Biochemist: The site has an aspartate in a loop, with a lysine and an arginine just beyond it. The protein is a transcriptional regulator from Dyella, possibly just one domain.

The target sequence is: MQRRAEDVVGMLKAVGNQNRLLLLCQMLDGKRSVNDLAETLGVAQSVVSQHLSLLRREGLVQGRREGQSIYYRISDERVHALMAALHEVLCKR

The starting antibody Fv is: VH: QVQLVESGGGSVQPGRSLRLSCEASGFTFSDYAMHWVRQPPGKGLEWVSSINSSGSSTAYADSVKGRFTISRDNARNSLYLQMNSLRLEDTAFYYCAKMLFSGSYYGMSLAYWGQGTLVTVSS VL: QSVLTQPPSASGTPGQRVTISCSGSSSITEDYDFYWYQQLPGTAPKLLIYRHKYRPSGVPDRFSGSRSGTSASLAISGLRSEDEADYYCAASDSSDDPDRVFGTGTKVTVL

Structure prediction before any mutation:
Amino acid sequence: MQRRAEDVVGMLKAVGNQNRLLLLCQMLDGKRSVNDLAETLGVAQSVVSQHLSLLRREGLVQGRREGQSIYYRISDERVHALMAALHEVLCKR
Amino acid sequence: QVQLVESGGGSVQPGRSLRLSCEASGFTFSDYAMHWVRQPPGKGLEWVSSINSSGSSTAYADSVKGRFTISRDNARNSLYLQMNSLRLEDTAFYYCAKMLFSGSYYGMSLAYWGQGTLVTVSS
Amino acid sequence: QSVLTQPPSASGTPGQRVTISCSGSSSITEDYDFYWYQQLPGTAPKLLIYRHKYRPSGVPDRFSGSRSGTSASLAISGLRSEDEADYYCAASDSSDDPDRVFGTGTKVTVL
């Protein structure tokens, strides 16, 4: 119980940032490149890369180079379920 | 209650043009990528074209490239498909479809579809 | 050209489990995401499954999806007469020039 709660708290801390929440929303329907995410959020690619690196270190997303682009996808089932539930609040106006 | 209503279908001769419209309501249209998918009567589904939320990126099936143009007017909540140089094989019901998630463009989570509008190309 | 091949038909009796396969041609790689659609007679398609196994809100859990390599499968457990419909798989690789393809379709008959 306590170890599971610590894992969940760690996940919540990793997703508890406006940019990271918005990034995760954008990956619900599949992989996205860093360039595409930066364009969608209207921020610099370096900002996107920093947040994705944090999420990757926490095991919540996976990155993979495909040609000249790096693509990310959600790799944690709990994060997918949480973000699908939150989509109506954050990703709709 | 997402609603998508296609219009502009009809019967035309080969080589002619039609413009399809899709009027959207019940969601923030400008946040979603949109698609056209067609289905010949009694046959399967075929993806035709996609447009991202801003309209800055578009994509087309090889069978329609150079002949069809997808566009959108976010101020009017409208999606369009300009179909030029129509051929017999373009005969189909044409559906507009909305992505499940805002901001998604490259996937195929086509969660909401209109009723379809029939395009018939015959001599 | 990318092709997703499905059996033309499948059938079962009420309460049974029906599975529908979706096999990708050589152009379909492991990077593709798979989707499933139900089309009831005279209606537009309905999204049942996105990204292999996820159900949109409102889709019953008796519909389940899975993938193995470049192939996908839809299972309908507890088959009901209202499940009689055409079913299409679909796939997309989500590249800069995405490949988007629908399967050949499967007519499910409830006996």
């Amino acid at each position: 119980m306590q170890r599971r709660a610590e894992d969940v708290v760690g996940m919540l801390k990793a997703v508890g940032n406006q940019n990271r929440l918005l990034l995760l929303c954008q990956m619900l329907d599949g992989k996205r490149s860093v360039n595409d995410l930066a364009e969608t959020l209207g921020v610099a690619q370096s900002v996107v890369s920093q947040h994705l690196s944090l999420l990757r270190r926490e095991g919540l997303v996976q990155g993979r180079r495909e040609g000249q682009s790096i693509y990310y996808r959600i790799s944690d089932e709990r994060v997918h379920a949480l973000m699908a539930a939150l989509h109506e609040v954050l990703c709709k106006r | 209650q997402v609603q998508l209503v296609e219009s502009g279908g009809g019967s035309v001769q080969p080589g002619r043009s039609l413009r399809l419209s899709c009027e959207a309501s019940g969601f923030t249209f400008s946040d979603y990528a949109m698609h056209w998918v067609r289905q010949p009567p009694g046959k399967g589904l075929e993806w035709v074209s996609s447009i991202n939320s801003s309209g800055s990126s578009t994509a087309y099936a090889d069978s329609v490239k150079g002949r069809f143009t997808i566009s959108r007017d976010n101020a009017r909540n409208s999606l369009y498909l300009q179909m030029n140089s129509l051929r017999l094989e373009d005969t189909a019901f044409y559906y507009c479809a909305k992505m499940l998630f805002s901001g998604s463009y490259y996937g195929m989570s086509l969660a909401y579809w209109g009723q379809g509008t029939l395009v018939t190309v015959s001599s | 050209q990318s092709v997703l091949t499905q059996p033309p038909s499948a059938s079962g009796t009420p309460g049974q489990r029906v599975t529908i396969s979706c096999s990708g041609s050589s152009s379909i790689t492991e990077d593709y995401d798979f989707y499933w659609y139900q089309q009831l007679p005279g209606t537009a398609p309905k999204l049942l499954i996105y990204r292999h196994k996820y159900r949109p809100s409102g889709v019953p859990d008796r519909f389940s999806g899975s993938r193995s390599g470049t192939s996908a499968s839809l299972a309908i457990s507890g088959l009901r007469s209202e499940d009689e419909a055409d079913y299409y798989c679909a796939a997309s690789d989500s590249s800069d020039d995405p490949d988007r393809v629908f399967g050949t379709g499967t007519k499910v008959t409830v006996l």

Structural biologist: That aspartate is Asp29. Structures and outcomes here are all computed, with no assay behind them. Numbering runs sequentially along each chain, and residues not called heavy or light are the target's.

Biochemist: What about heavy Leu100→Asn, heavy Met108→Arg and light Arg51→Thr? The leucine grazes His87, the methionine grazes Asp29, and the arginine rests on Asp29 and Gly30, near Arg73.

Structural biologist: Together they are predicted to be very damaging. No reliable pose emerges, so no single mutation can be blamed.

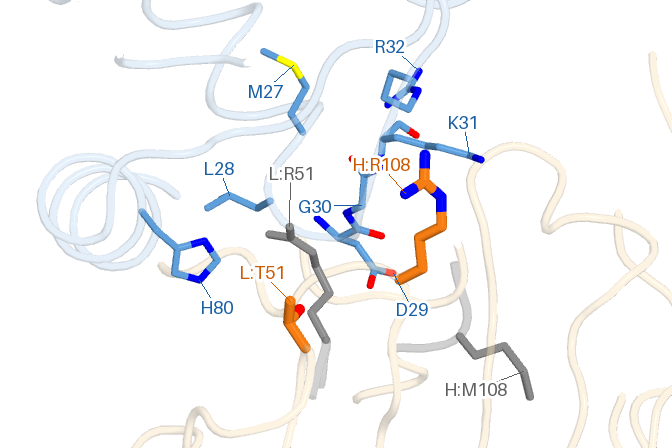
Light Arg51→Thr and heavy Met108→Arg are overlaid on the parent's pose near Asp29 and Gly30, with old side chains gray, new ones orange and target residues blue. The close-ups each come from a single predicted structure, whose polar contacts are dashed; the discussion ignores those that don't recur across predictions.

Biochemist: And light Asp31→Asn, Ser94→Asn and Ser95→Asn? The aspartate pairs with Arg64 but sits near Glu66. Both serines touch Lys31, the second only faintly.

Structural biologist: This mutant is predicted to be neutral, and the parent stays. Light Asn31 hydrogen-bonds to Arg64 and Glu66, while light Asn94 and Asn95 meet Lys31. Losing a salt bridge may offset relieving a repulsion.

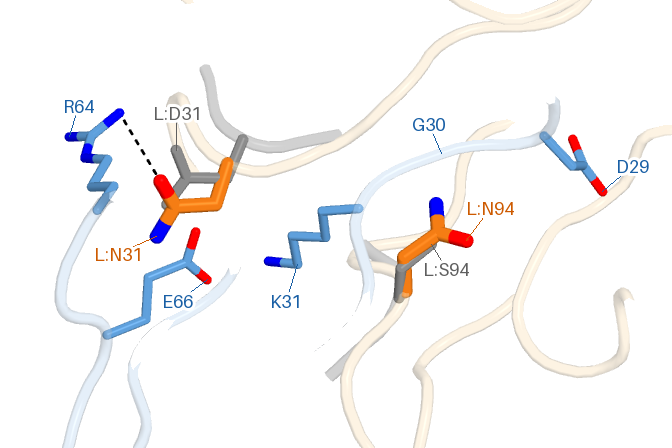
Light Asp31→Asn and Ser94→Asn appear with Lys31, Arg64 and Glu66.

Biochemist: Take heavy Thr28→Asn, heavy Phe101→Tyr and light Lys53→Asp. The threonine brushes Arg93, the phenylalanine lies against Leu28 and His87, and the lysine pairs with Glu77.

Structural biologist: The set is predicted to be severely harmful, leaving no trustworthy complex. Facing Glu77 with another acid is one plausible cause.

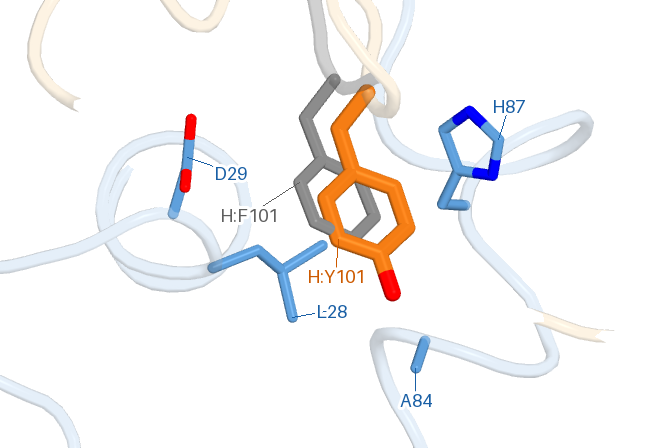
Heavy Phe101→Tyr is drawn with Leu28 and His87.

Biochemist: How do heavy Leu100→Gln, heavy Ser102→Glu and light Tyr50→Arg fare? The leucine skims His87, the serine hydrogen-bonds to His87 and the Cys91 backbone, and the framework tyrosine bonds to His80.

Structural biologist: They are predicted to be strongly deleterious, and the placement becomes uncertain. Long charged side chains may fit poorly against these helical histidines.

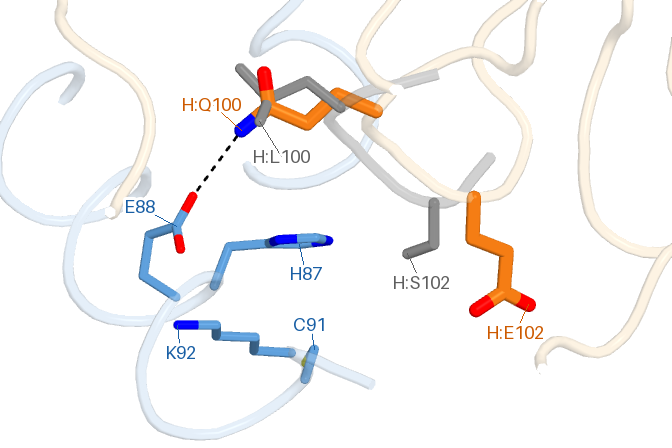
Heavy Ser102→Glu and Leu100→Gln appear near His87 and Cys91.

Biochemist: Suppose heavy Leu100→Glu and Phe101→Met, both by His87, join light Asp33→Arg, whose aspartate pairs with Arg73?

Structural biologist: That is predicted to be highly damaging, with no dependable pose. Arginine would probably repel Arg73, though losing the phenylalanine ring could also matter.

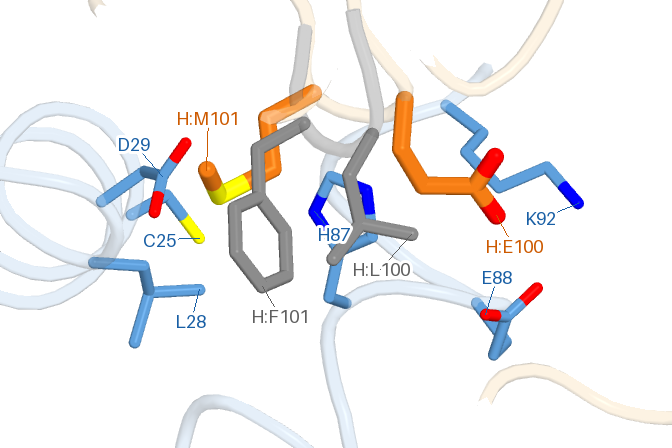
Heavy Phe101→Met and Leu100→Glu are shown with Leu28 and His87.

Biochemist: Consider heavy Ser109→Tyr, light Tyr54→Leu and light Ser94→Arg. The heavy serine hydrogen-bonds to Asp29, the tyrosine contacts Glu77 and His80, and the light serine touches Lys31.

Structural biologist: The combination is predicted to be very harmful. Without a credible pose I can only suspect crowding at Asp29 or repulsion from Lys31.

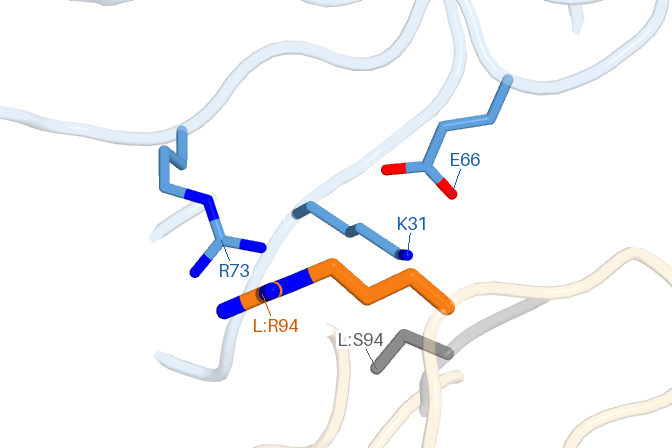
Light Ser94→Arg is overlaid on the parent's pose near Lys31.

Biochemist: What of heavy Ser102→Ile, heavy Ser109→Phe and light Arg51→Leu? The serines bond to His87 and Asp29 respectively, and the arginine covers Asp29 and Gly30.

Structural biologist: This mutant is predicted to be severely deleterious and finds no settled position. Removing both hydroxyls may cost important hydrogen bonds.

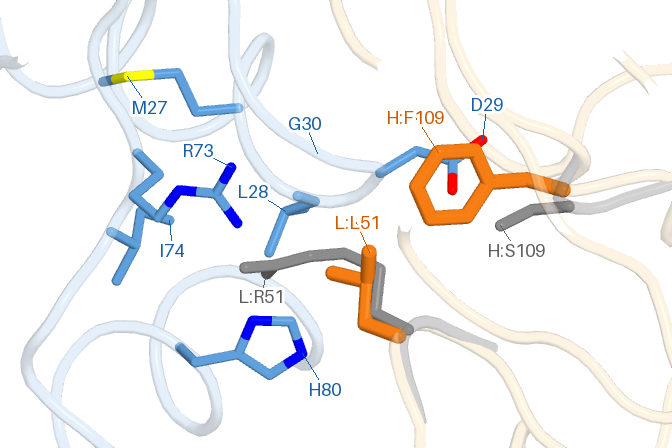
Light Arg51→Leu and heavy Ser109→Phe are overlaid on the parent's pose around Asp29 and Gly30.

Biochemist: And heavy Thr28→His, heavy Met99→Trp and light Tyr35→Ile? The first two barely reach Arg93 and Asp29 respectively, while the tyrosine hydrogen-bonds to Asp29.

Structural biologist: They are predicted to be damaging, though less drastically. Heavy His28 meets Arg93 and heavy Trp99 bonds to Asp29, but light Ile35 makes no lasting contact and heavy Ser109 loses its backbone bond to Asp29. The tryptophan seemingly cannot make up for those losses.

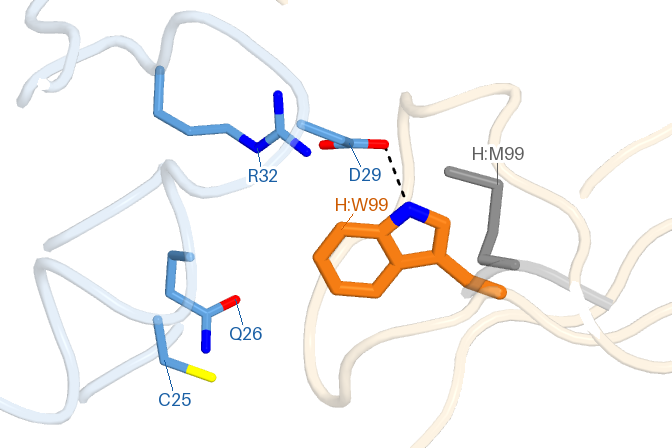
Heavy Met99→Trp is drawn with Gln26 and Asp29.

Biochemist: How about heavy Tyr32→Asp, light Tyr50→Trp and light Ser94→Thr? These positions graze His87 and Lys92, bond to His80, and touch Lys31, respectively.

Structural biologist: The change is predicted to be very harmful, and no convincing complex forms. Tryptophan may be too bulky beside His80, but it is not tested alone.

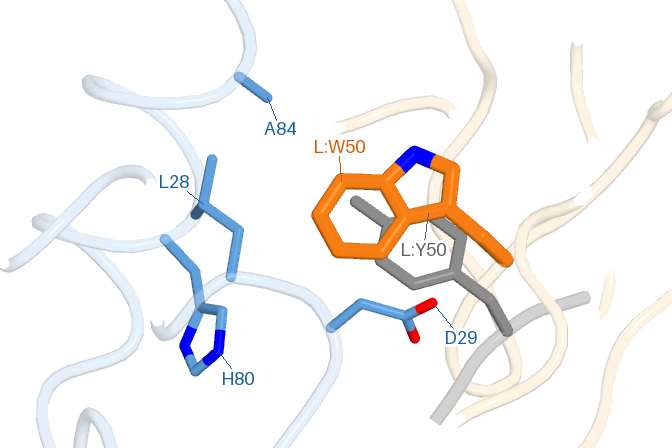
Light Tyr50→Trp appears near His80 and Ala84.

Biochemist: Take heavy Ser104→Glu, light Tyr35→Lys and light Asp96→Leu. The serine and tyrosine both contact Asp29, and the aspartate hydrogen-bonds to Tyr71.

Structural biologist: These are predicted to be strongly deleterious, with no reliable pose. They remove hydrogen-bonding partners and may put an acid against Asp29.

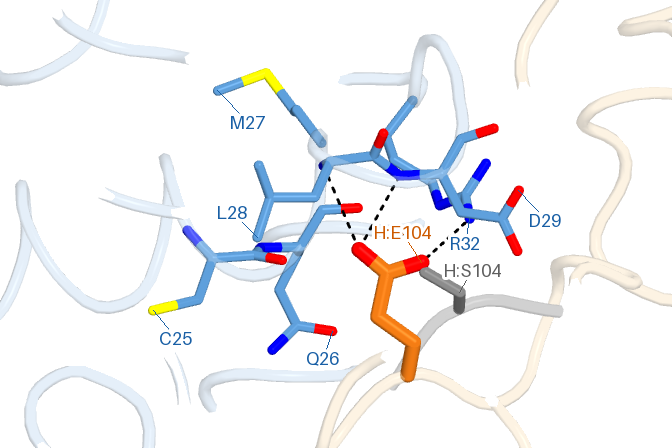
Heavy Ser104→Glu is shown with Asp29 and Arg32.

Biochemist: What about light Asp31→Ser, Arg51→Ile and Ser95→Thr? The aspartate lies between Arg64 and Glu66, the arginine on Asp29 near Arg73, and the serine just within reach of Lys31 and Tyr71.

Structural biologist: This mutant is predicted to be advantageous and becomes the parent. Light Ser31 bonds through its backbone to Lys31, light Ile51 rests on Asp29, and light Thr95 meets Tyr71. Light Asp93 gains a salt bridge to Lys31, while light Tyr54 loses its bond to Glu77. Removing like charges near Glu66 and Arg73 may help, but the credit is shared.

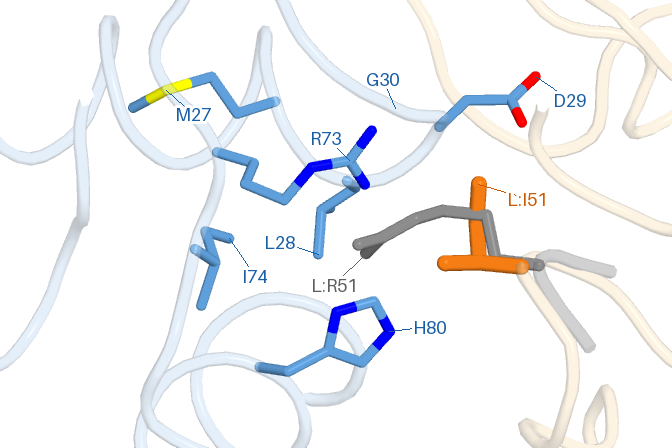
Light Arg51→Ile is drawn with Asp29, Gly30 and Arg73.

Biochemist: From there, what do heavy Tyr32→Ile, light Tyr54→Arg and light Thr95→Ile do? The heavy tyrosine skims His87 and Cys91, the light one lies on His80, and the threonine on Tyr71.

Structural biologist: They are predicted to be highly damaging. Yet light Arg54 pairs with Glu77 and bonds to His80, and light Ile95 keeps Tyr71. Heavy Ile32 loses touch and light Lys53 packs less on Glu77, which hardly explains so large a drop.

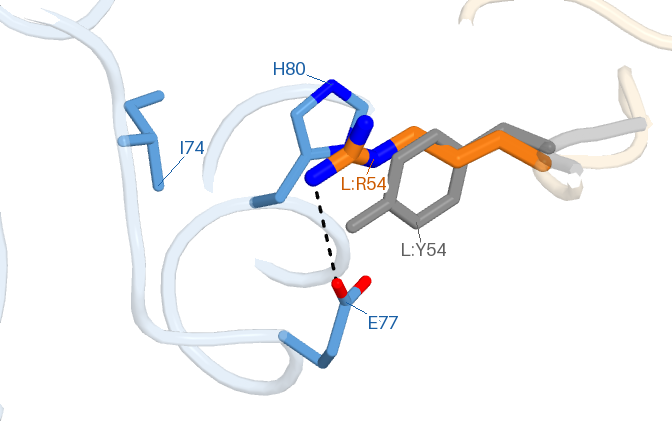
Light Tyr54→Arg appears with Glu77 and His80.

Biochemist: And heavy Ser104→Arg, heavy Ser109→Thr and light Asp96→Arg? The first serine grazes Asp29, the second hydrogen-bonds to it, and the aspartate brushes Ser33 and Tyr71.

Structural biologist: The trio is predicted to be severely harmful. Heavy Arg104 pairs with Asp36 but crowds the like-charged Arg32, and the other two make no stable contact. Both heavy position 109 and light Tyr35 let go of Asp29, probably the main cost.

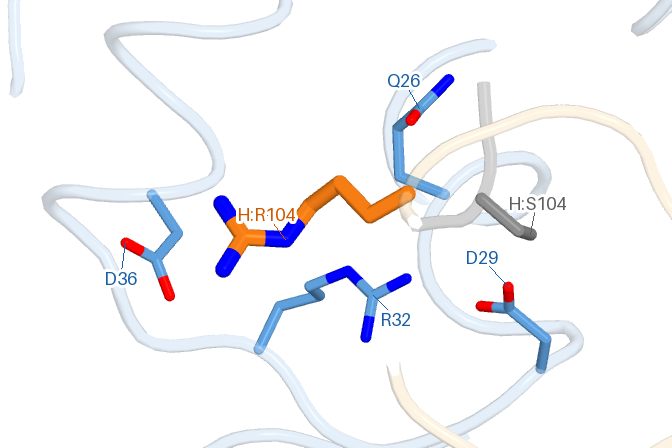
Heavy Ser104→Arg is shown with Asp29, Arg32 and Asp36.

Biochemist: Consider light Ile51→Arg, Asp93→Tyr and Asp96→Leu. The isoleucine rests on Asp29, the first aspartate pairs with Lys31, and the second skims Ser33 and Tyr71.

Structural biologist: This is predicted to be strongly deleterious, leaving the pose unresolved. The starting design accommodates that arginine, so I suspect the lost aspartates more.

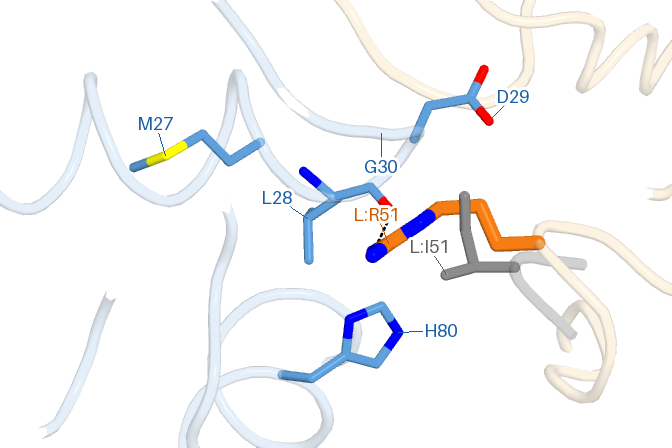
Light Ile51→Arg is drawn near Asp29 and Gly30.

Biochemist: What of heavy Phe27→Trp, heavy Tyr32→Phe and light Ser31→Asn? The rings barely reach Arg93 and His87 respectively, and the serine's backbone bonds to Lys31.

Structural biologist: They are predicted to be harmless, and the parent stays. Heavy Trp27 remains peripheral, heavy Phe32 settles on His87, and light Asn31 reaches Arg64 and Glu66. Light Asp93 loses its salt bridge, so gains and losses may cancel.

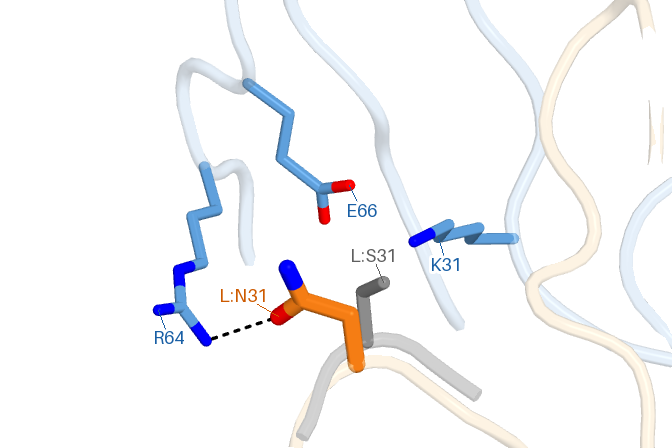
Light Ser31→Asn appears with Lys31, Arg64 and Glu66.

Biochemist: Suppose light Ser31→Asn comes with heavy Tyr106→Leu and light Ser94→Asn? The tyrosine lies on Arg32 and bonds to Asp36, while light Ser94 brushes Asp29, Lys31 and Tyr71.

Structural biologist: That mutant is predicted to be beneficial and is the new parent. Heavy Leu106 keeps both neighbours and bonds through its backbone to Arg32. Light Asn31 meets Glu66, and light Asn94 meets Lys31. Heavy Ser109 and light Tyr35 close in on Asp29, perhaps outweighing a lost hydrogen bond to His87 and salt bridge to Lys31. No mutation is isolated.

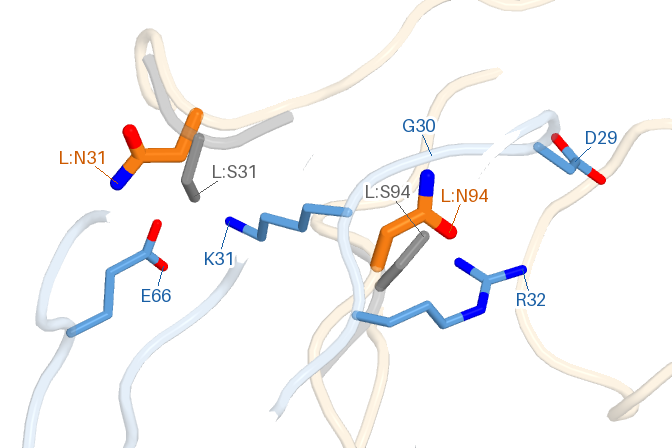
Light Ser31→Asn and Ser94→Asn are shown with Lys31 and Glu66.

Biochemist: How do light Asn31→Asp, Lys53→Arg and Tyr54→Phe fare? The asparagine touches Glu66, the lysine pairs with Glu77, and the tyrosine bonds to Glu77 while resting on His80.

Structural biologist: They are predicted to be tolerated, without displacing the parent. Light Asp31 regains Arg64 along with the Glu66 repulsion, light Arg53 keeps the salt bridge, and light Phe54 stays on His80. The hydroxyl appears dispensable here.

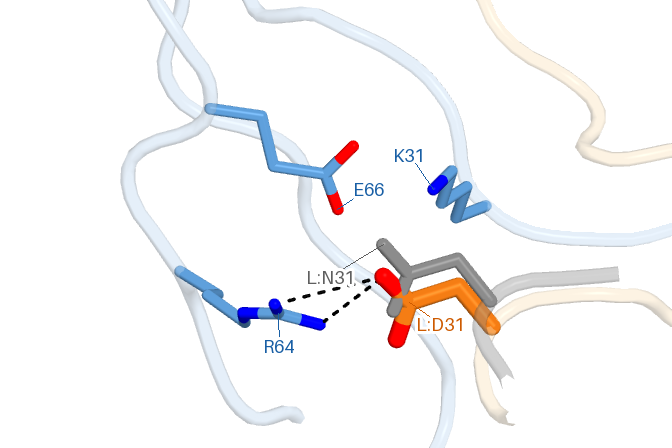
Light Asn31→Asp is drawn with Arg64 and Glu66.

Biochemist: And light Tyr35→Lys, Tyr54→Asn and Asn94→Tyr? The first holds Asp29, the second Glu77 and His80, and the third touches Lys31.

Structural biologist: The set is predicted to be very damaging, with no dependable pose. Losing two interface rings is a likely reason.

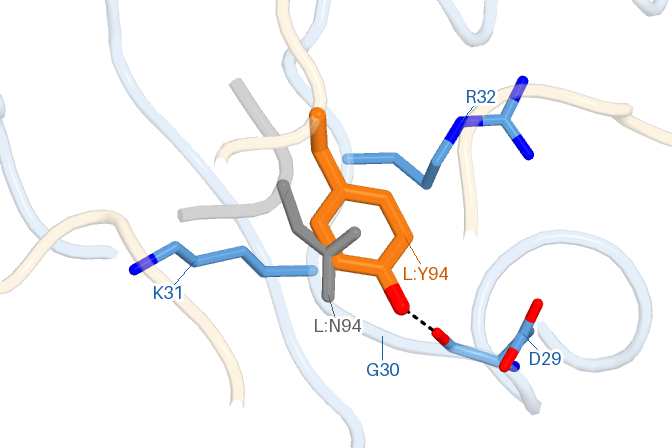
Light Asn94→Tyr appears near Gly30 and Lys31.

Biochemist: Which design comes out best?

Structural biologist: The parent carrying heavy Tyr106→Leu and light Asp31→Asn, Arg51→Ile, Ser94→Asn and Ser95→Thr. It is predicted to be highly advantageous over the start, with a confidently modelled interface.

Its sequence is: VH: QVQLVESGGGSVQPGRSLRLSCEASGFTFSDYAMHWVRQPPGKGLEWVSSINSSGSSTAYADSVKGRFTISRDNARNSLYLQMNSLRLEDTAFYYCAKMLFSGSYLGMSLAYWGQGTLVTVSS VL: QSVLTQPPSASGTPGQRVTISCSGSSSITENYDFYWYQQLPGTAPKLLIYIHKYRPSGVPDRFSGSRSGTSASLAISGLRSEDEADYYCAASDNTDDPDRVFGTGTKVTVL

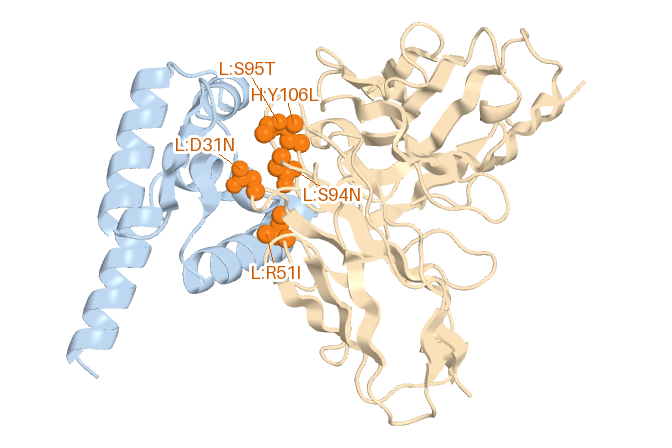
The final complex has the target pale blue, the binder pale orange and the changed side chains as orange spheres.

Biochemist: So what does this target want?

Structural biologist: The predictions favor hydroxyls around Asp29, from heavy Ser109 and light Tyr35, with nonpolar light Ile51 alongside. They favor rings against the helices: heavy Phe101 at Leu28 and His87, and light Tyr50 and an aromatic light position 54 at His80. Arg73 is matched by acidic light Asp33, and Glu77 by lysine or arginine at light position 53. Heavy Leu106 suits Arg32 and Asp36, and modest polar side chains at light positions 31, 94 and 95 suit Glu66, Lys31 and Tyr71.

Although mutations always come in groups, the predictions argue against reversing those charges, enlarging heavy Ser102, Ser104 or Ser109, and replacing light Tyr35 or Asp96. A new salt bridge does not appear to make up for loosening the hold on Asp29.